# Antibody design against a bacterial DUF1311 domain-containing protein

Target sequence: MAIFSCLSLFGQSVSKHPIDVELDRCLQDSSGQSTAGMRECTYAAMDAWDDAMNKTYVELMMALSPASQDSLRQAQRAWLVFRDSQFALNDQVYMNDLNGTMYHVMASYANMDVVKRRAEELRNMMEIVKLK

Starting antibody Fv, numbered sequentially along each chain: VH: EVQLVESGGGLVQPGGSLRLSCAASGFTVYSSAINWVRQAPGKGLEWVSYIFARFGIIYYADSVKGRFTISRDNAKNSLYLQMNSLRAEDTAVYYCARQLRYRHRIRVLDHWGQGTLVTVSS VL: DIQLTQSPSSLSASVGDRVTITCQASQDIVSYLNWYQQKPGKAPKLLIYDASTLHTGVPSRFSGSGSGTDFTFTISSLQPEDIATYYCQQSYLTWLVTFGGGTKVEIK

Predicted structure:
Amino acid sequence: MAIFSCLSLFGQSVSKHPIDVELDRCLQDSSGQSTAGMRECTYAAMDAWDDAMNKTYVELMMALSPASQDSLRQAQRAWLVFRDSQFALNDQVYMNDLNGTMYHVMASYANMDVVKRRAEELRNMMEIVKLK
Amino acid sequence: EVQLVESGGGLVQPGGSLRLSCAASGFTVYSSAINWVRQAPGKGLEWVSYIFARFGIIYYADSVKGRFTISRDNAKNSLYLQMNSLRAEDTAVYYCARQLRYRHRIRVLDHWGQGTLVTVSS
Amino acid sequence: DIQLTQSPSSLSASVGDRVTITCQASQDIVSYLNWYQQKPGKAPKLLIYDASTLHTGVPSRFSGSGSGTDFTFTISSLQPEDIATYYCQQSYLTWLVTFGGGTKVEIK
């Protein structure tokens, strides 16, 4: 059986985002010595991804036509509703349905990843808009 | 337990400079999102700047961009607001305030210092 | 930028009265609006975040409601210690923080 991943094809060209680098450093510091500390690091990184997402949203609003601004506004409002529902699901599964403090750390990571993915989506759109 | 104390305010002439300090206890400045907010006498609150030092994130209000600079001293668990080219409209009480951390909280300011008065008068 | 318009700019009411303050945003901010109390000579204090969630230790006579562009802050039974200026503040989709103009509440 052969396992072939996208990283194998493109590994040499991929670099970590500065927020991911600093999250890794937070987890390696004394702050990351406990499950409480790991959750703190992860939610701090989520706040950083939220800041990145908001910055890109403002950049997009400045670059888009009025009709596209309306569409982005509606999409982001819908995403915020999705985000809150997904947080509730993650918290319920990882913190209530599963037993153990490490699952609480996994909940925080899952929640951060929801925000990180949205930040990446908006950045990708902004990079395309810049090519025009 | 969580505490913020501003200092360094005073009287300064227009065009002058002043450095404000925000000393924190009960949490680390490096791993927290901190805001500067000011209030001119008899006026409302005006946001000035934001720093999330661990992630290298800094923003300034347009009214102060290019004149004000945030820095930090981790050993003293403190932030500084360097204010240059001061104008009469910069006269205000300056507060530092911590952003509530935890999950999906954004720009919620849960702890504030007592403020320090800056008077810019010719 | 998002503008916040508070109404009224000031009001005077009797102890026990229901007090209502409004905040209108220039664009849809979902529910990302916070309320602060500032007593004379003091720093602002967080009361309510995300439109309706009471911050820890805040008395239950304080409440908030609304979404989109129209938000309401209510004191169900005004107390003497509630003399203050109240500010709304948006926390939606921008690294810029915006405050409303404030509402001064006095006891007559």
């Amino acid at each position: 059986m052969a396992i072939f991943s996208c990283l194998s094809l493109f590994g040499q060209s991929v670099s970590k985002h500065p927020i991911d680098v600093e999250l890794d450093r937070c987890l390696q510091d004394s702050s990351g010595q406990s499950t409480a500390g790991m959750r703190e690091c992860t939610y701090a990184a989520m706040d950083a991804w939220d800041d990145a997402m908001n910055k890109t949203y403002v950049e997009l609003m400045m670059a888009l036509s009025p009709a596209s601004q309306d569409s982005l506004r509606q999409a982001q409002r819908a995403w915020l509703v999705f985000r809150d529902s997904q947080f509730a699901l993650n918290d319920q599964v990882y913190m209530n349905d599963l037993n153990g403090t490490m699952y609480h750390v996994m909940a925080s990571y899952a929640n951060m990843d929801v925000v990180k993915r949205r930040a990446e989506e908006l950045r990708n759109m902004m990079e395309i808009v810049k090519l025009k | 337990e969580v505490q913020l104390v501003e200092s360094g305010g005073g009287l300064v002439q227009p065009g002058g400079s002043l450095r404000l300090s925000c000393a924190a206890s009960g949490f680390t400045v490096y791993s927290s999102a901190i805001n500067w907010v000011r209030q001119a006498p008899g006026k409302g609150l005006e946001w000035v700047s934001y720093i999330f030092a661990r992630f290298g994130i800094i923003y300034y209000a347009d009214s102060v961009k290019g004149r004000f600079t945030i820095s930090r001293d981790n050993a003293k668990n403190s932030l500084y607001l360097q204010m240059n080219s001061l104008r009469a409209e910069d006269t205000a009480v300056y507060y530092c305030a911590r952003q509530l951390r935890y999950r999906h909280r954004i720009r919620v300011l849960d702890h504030w210092g007592q403020g320090t008065l800056v008077t810019v008068s010719s | 930028d998002i503008q916040l318009t508070q109404s009224p700019s000031s009001l005077s009411a009797s102890v026990g009265d229901r007090v209502t303050i409004t905040c209108q945003a220039s664009q849809d901010i979902v529910s990302y609006l916070n309320w602060y109390q500032q007593k004379p000579g003091k720093a602002p204090k967080l009361l309510i975040y995300d439109a309706s969630t009471l911050h820890t230790g805040v008395p239950s006579r304080f409440s908030g409601s609304g979404s989109g562009t129209d938000f309401t802050f209510t004191i169900s039974s005004l107390q003497p210690e509630d003399i203050a200026t109240y500010y709304c503040q948006q926390s939606y989709l921008t690294w810029l923080v915006t405050f409303g103009g404030g509402t001064k509440v006095e006891i007559k």

The structures and binding outcomes described here are all computed predictions, with no affinity measurements behind them.

## The heavy-chain arginines

Step 1 made the change heavy R54Y in CDR-H2. The arginine had rested against target E22 and C26 and formed salt bridges with E22 and D29, despite lying near target R25. The variant was a far poorer predicted binder, so the starting design remained the incumbent. The complex could no longer be modelled reliably. A neutral ring may have been a poor substitute for a positive charge beside two acidic residues.

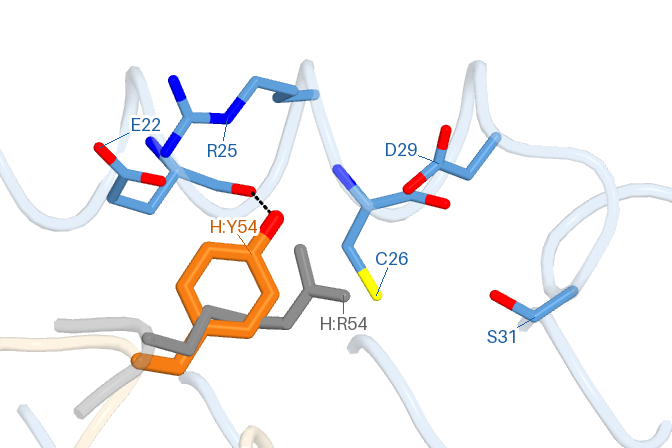
Heavy R54Y near target E22, R25, C26 and D29, with the old side chain gray, the new one orange and target residues blue. In every panel, a dashed line is a polar contact in that particular model; a bond that most other predictions lack is treated as absent in the text.

Step 2 tried heavy R105Y in CDR-H3, where the arginine had made no consistent contact. Predicted binding was essentially unchanged, and the incumbent stayed. The tyrosine lay against target R83 and F87, suggesting that extra contact alone need not bring a benefit.

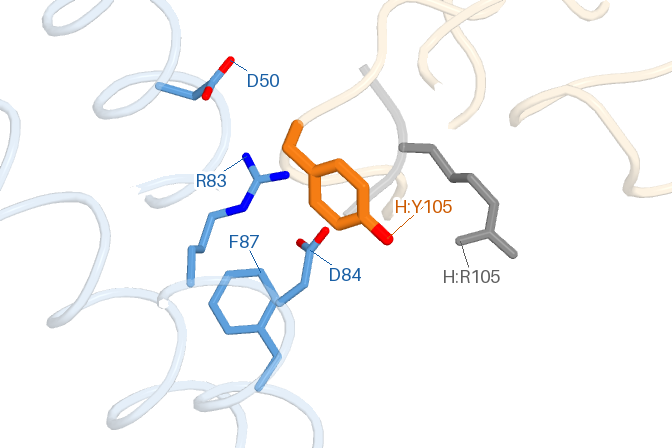
Heavy R105Y near target R83, D84 and F87, with the old binder overlaid on the new pose.

## CDR-L3 and CDR-H1

Step 3 introduced light L93N, replacing a CDR-L3 leucine that touched target Y57 and Q76. This was predicted to destabilize the complex and was dropped. The asparagine only grazed target N54, and several contacts elsewhere rearranged. A polar amide probably could not replace the leucine's hydrophobic packing against the target's tyrosine.

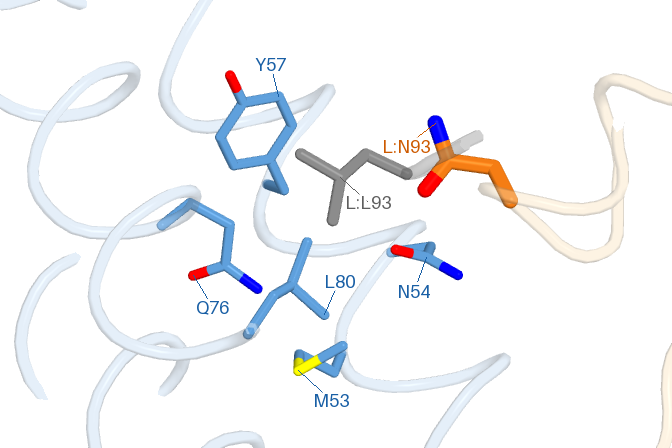
Light L93N beside target N54, Y57 and Q76.

Step 4 made heavy S32G in CDR-H1, at a serine with no persistent target contact. The result was a better predicted binder and became the incumbent. Glycine made no contact either, but heavy Y102 gained a backbone hydrogen bond to target D47, and heavy R105 met target R83. Heavy R54 lost its bridge to target D29, and heavy H104 left target F87. Any benefit was presumably indirect, perhaps through glycine's greater backbone freedom.

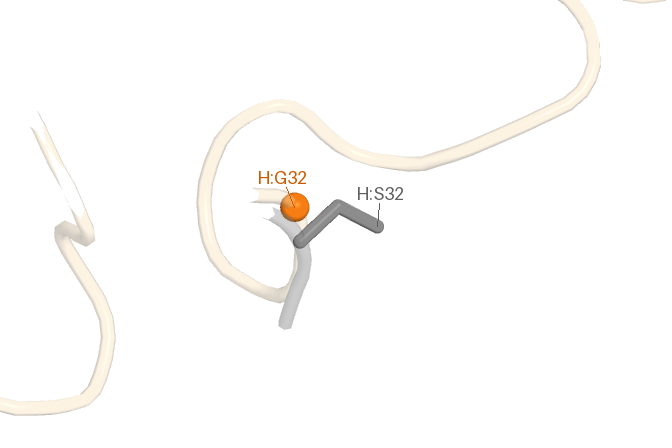
Heavy S32G, with no target residue near enough to be drawn.

## Around target A48 and D51

Step 5 tested heavy Y59D. This CDR-H2 tyrosine had hydrogen-bonded to the backbone of target D51 and leaned on target K55. The change gave a poorer predicted binder and was not kept. Aspartate formed a salt bridge with K55 but also sat near the negative charge of D51. That repulsion, with the loss of the tyrosine's contacts, likely outweighed the new pairing.

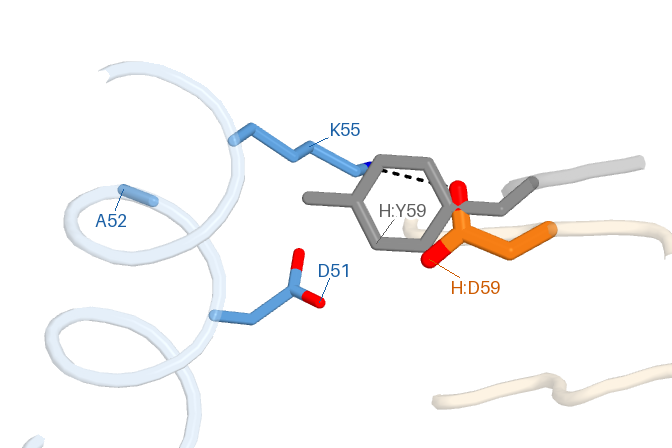
Heavy Y59D beside target D51, A52 and K55.

Step 6 combined heavy F55K and heavy I57A. The phenylalanine had covered target I19, E22, A44, A45 and A48, while the isoleucine touched A48 and D51. Together the changes were predicted to destabilize the complex severely, and both were discarded. No dependable binding arrangement emerged. Placing a charge on a mostly nonpolar patch and shortening its neighbour could each have hurt, but their effects were not separated.

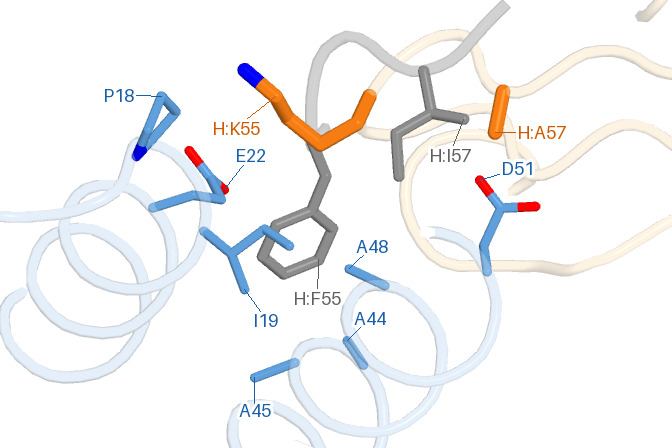
Heavy F55K and I57A near target I19, E22, A44, A45, A48 and D51.

Step 7 made light T94I, at a threonine that only brushed target N54 and V58. The variant was a poorer predicted binder, leaving the incumbent in place. Isoleucine pressed against target D51, while heavy Y102 lost its contacts with target Y43 and D47. A purely hydrocarbon side chain may have been ill suited to covering a carboxylate.

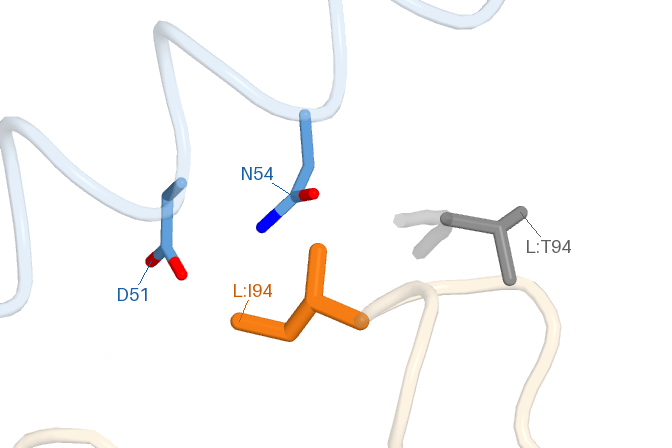
Light T94I near target D51 and N54, with the old binder overlaid on the new pose.

## Around target D47 and F87

Step 8 introduced heavy A33R in CDR-H1, where the alanine had not steadily engaged the target. The change was predicted to stabilize the complex and joined heavy S32G in the incumbent. Arginine reached target D47, packing against it and forming a salt bridge. The binding pose shifted, and heavy R101 gained a bridge to target D50, though it also approached target R83. Better charge matching along this acidic helix was the likely benefit.

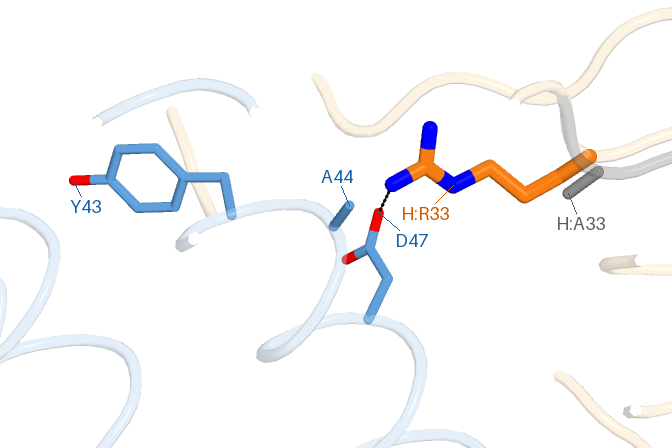
Heavy A33R beside target Y43, A44 and D47.

Step 9 paired heavy H104Y with light D28Y. The histidine had contacted target Y43 and F87, and the CDR-L1 aspartate had lain against target R77. This pair produced a poorer predicted binder and was set aside. Both tyrosines preserved those contacts, and heavy Y104 added target D91, so the contacts did not explain the result. Removing a negative charge near R77 was one possible cost.

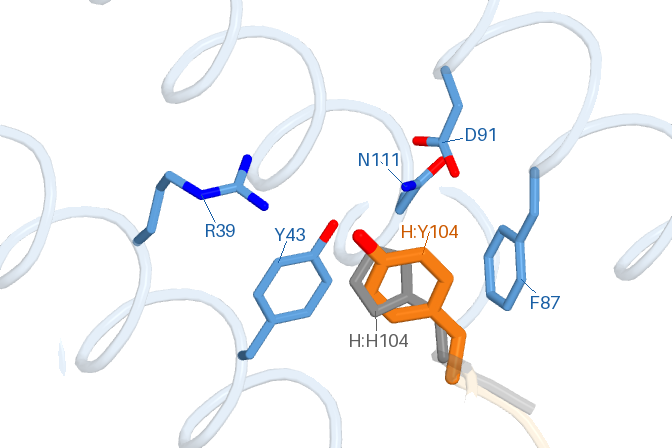
Heavy H104Y among target Y43, F87 and D91.

Step 10 paired heavy H104L with light T94S. In the incumbent, the histidine touched target Y43 and F87, and the threonine hydrogen-bonded to target N54. The design was a better predicted binder, and both changes were carried forward. Leucine settled against target M46, D50, R83 and F87, while serine hydrogen-bonded to both target D51 and N54. Leucine plausibly suited the nonpolar methionine and phenylalanine, and a small hydroxyl its polar partners, but neither change could be credited alone.

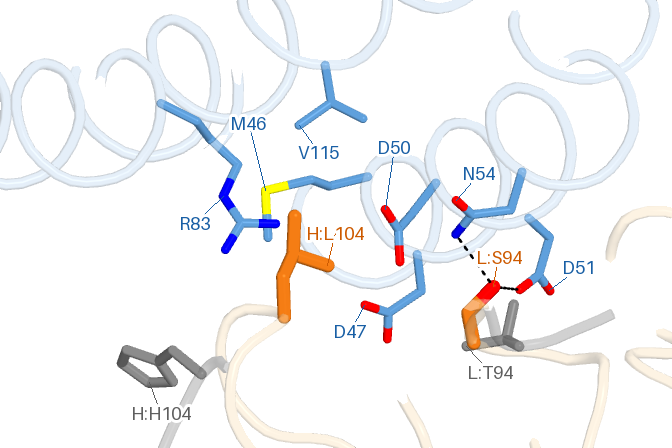
Heavy H104L and light T94S near target M46, D50, D51, N54 and R83, with the old binder overlaid on the new pose.

Step 11 combined heavy L104D with light Y32Q. The leucine had contacted target M46, D50, R83 and F87, and the tyrosine had hydrogen-bonded to R83. The pair was predicted to destabilize the complex greatly, and the incumbent stood. Aspartate held no lasting contact, and glutamine only skimmed target L80 and R83. Lost hydrophobic packing, a new acid near target D50 and the missing hydrogen bond may all have contributed.

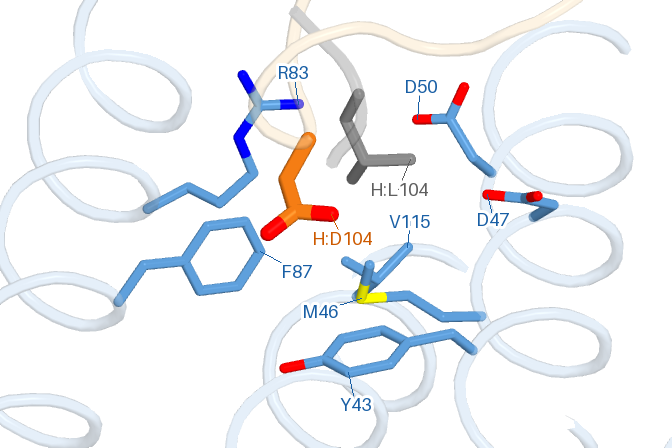
Heavy L104D near target M46, D50, R83 and F87.

## CDR-H2 and CDR-L3 along the acidic helix

Step 12 tried heavy Y50D, replacing a tyrosine that both packed against and hydrogen-bonded to target D51. A far poorer predicted binder resulted, and the change was dropped. The aspartate made no stable contact, and heavy Y59 came away from target K55. Exchanging a hydrogen-bond donor for a short, negatively charged group probably disfavoured the approach to D51.

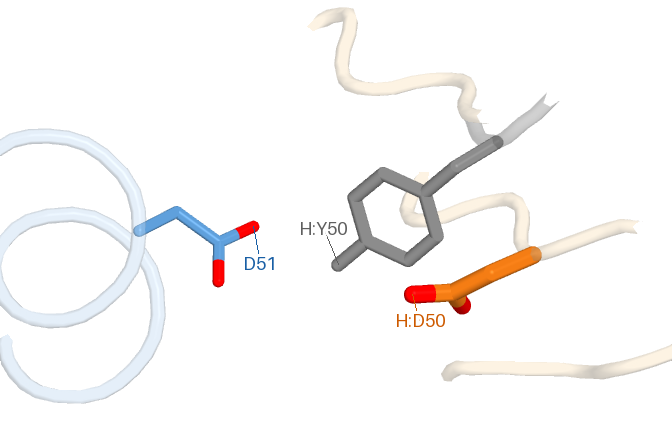
Heavy Y50D with target D51.

Step 13 made heavy F52I and light W95G. The phenylalanine had lain across target A44, D47 and A48. The tryptophan had touched target D51 and K55 and hydrogen-bonded to the D51 backbone. These changes were predicted to destabilize the complex strongly, and neither was retained. Isoleucine kept only marginal contact with D47 and D51, and glycine with D51. Losing two broad rings likely left the helix poorly covered, though the share of each was unknown.

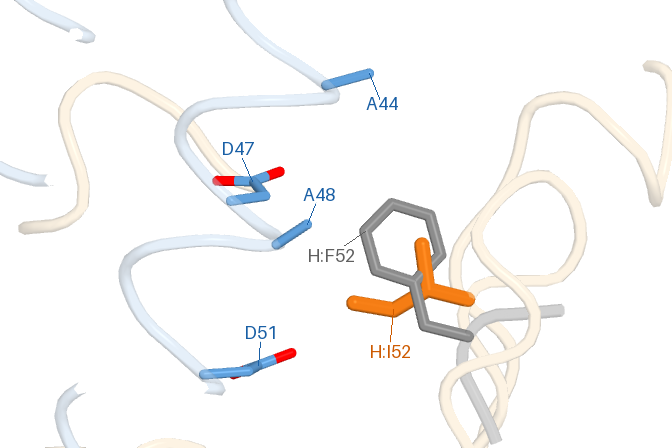
Heavy F52I beside target A44, D47, A48 and D51.

Step 14 combined light L93I and light S94N. The leucine had rested on target Y57, and the serine had hydrogen-bonded to target D51 and N54. The variant was a far poorer predicted binder and did not replace the incumbent. Isoleucine scarcely reached target N54, Y57 and V58, while asparagine only brushed target D50 and N54. Both changes preserved the general chemistry, which suggested that shape and length mattered at one or both positions.

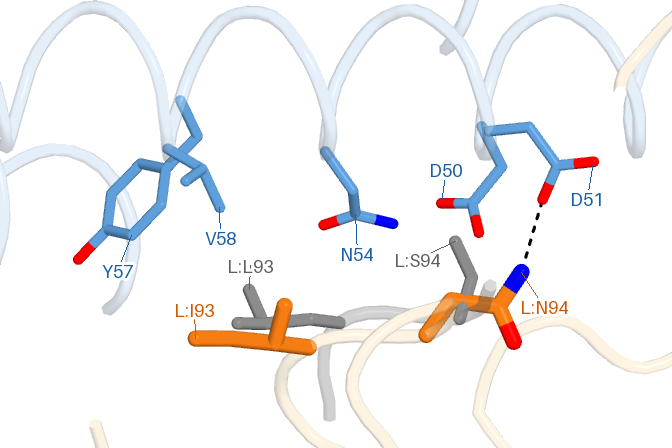
Light L93I and S94N near target D50, D51, N54, Y57 and V58.

## The whole interface

The best design came from step 10 and carried heavy S32G, A33R and H104L with light T94S. It was a far better predicted binder than the start, with a confidently modelled interface.

Its sequence: VH: EVQLVESGGGLVQPGGSLRLSCAASGFTVYSGRINWVRQAPGKGLEWVSYIFARFGIIYYADSVKGRFTISRDNAKNSLYLQMNSLRAEDTAVYYCARQLRYRLRIRVLDHWGQGTLVTVSS VL: DIQLTQSPSSLSASVGDRVTITCQASQDIVSYLNWYQQKPGKAPKLLIYDASTLHTGVPSRFSGSGSGTDFTFTISSLQPEDIATYYCQQSYLSWLVTFGGGTKVEIK

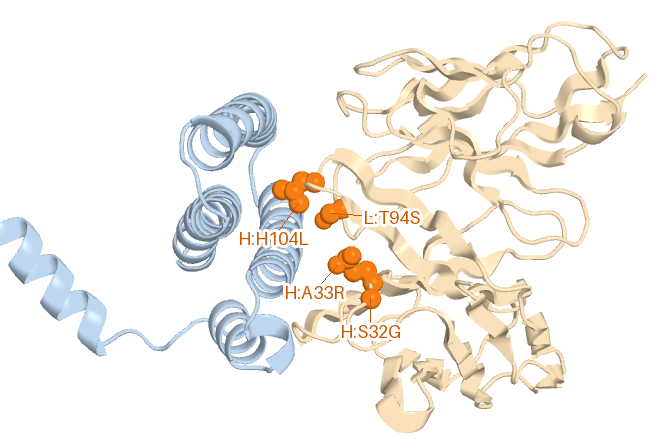
The whole final complex, with the target pale blue, the binder pale orange and side chains that differ from the start as orange spheres.

The predictions favored aromatic and hydrophobic cover for the target's helices: heavy F52 and F55 around target A44 and A48, heavy Y59 and light W95 at target K55, and leucines at heavy 104 and light 93 against target F87 and Y57, respectively. Much of that support came from paired changes.

At the target's acidic residues they favored positive charges and hydrogen-bond donors, notably heavy R33 at target D47, and heavy Y50 and light S94 at target D51. Glycine was preferred to serine at heavy 32. Arginine was preferred to tyrosine at heavy 54 in the starting design, although its contacts did not persist in the final model.

The predictions argued against placing acids near target D50 and D51, shrinking the contacting rings, or putting a side chain larger than threonine at light 94.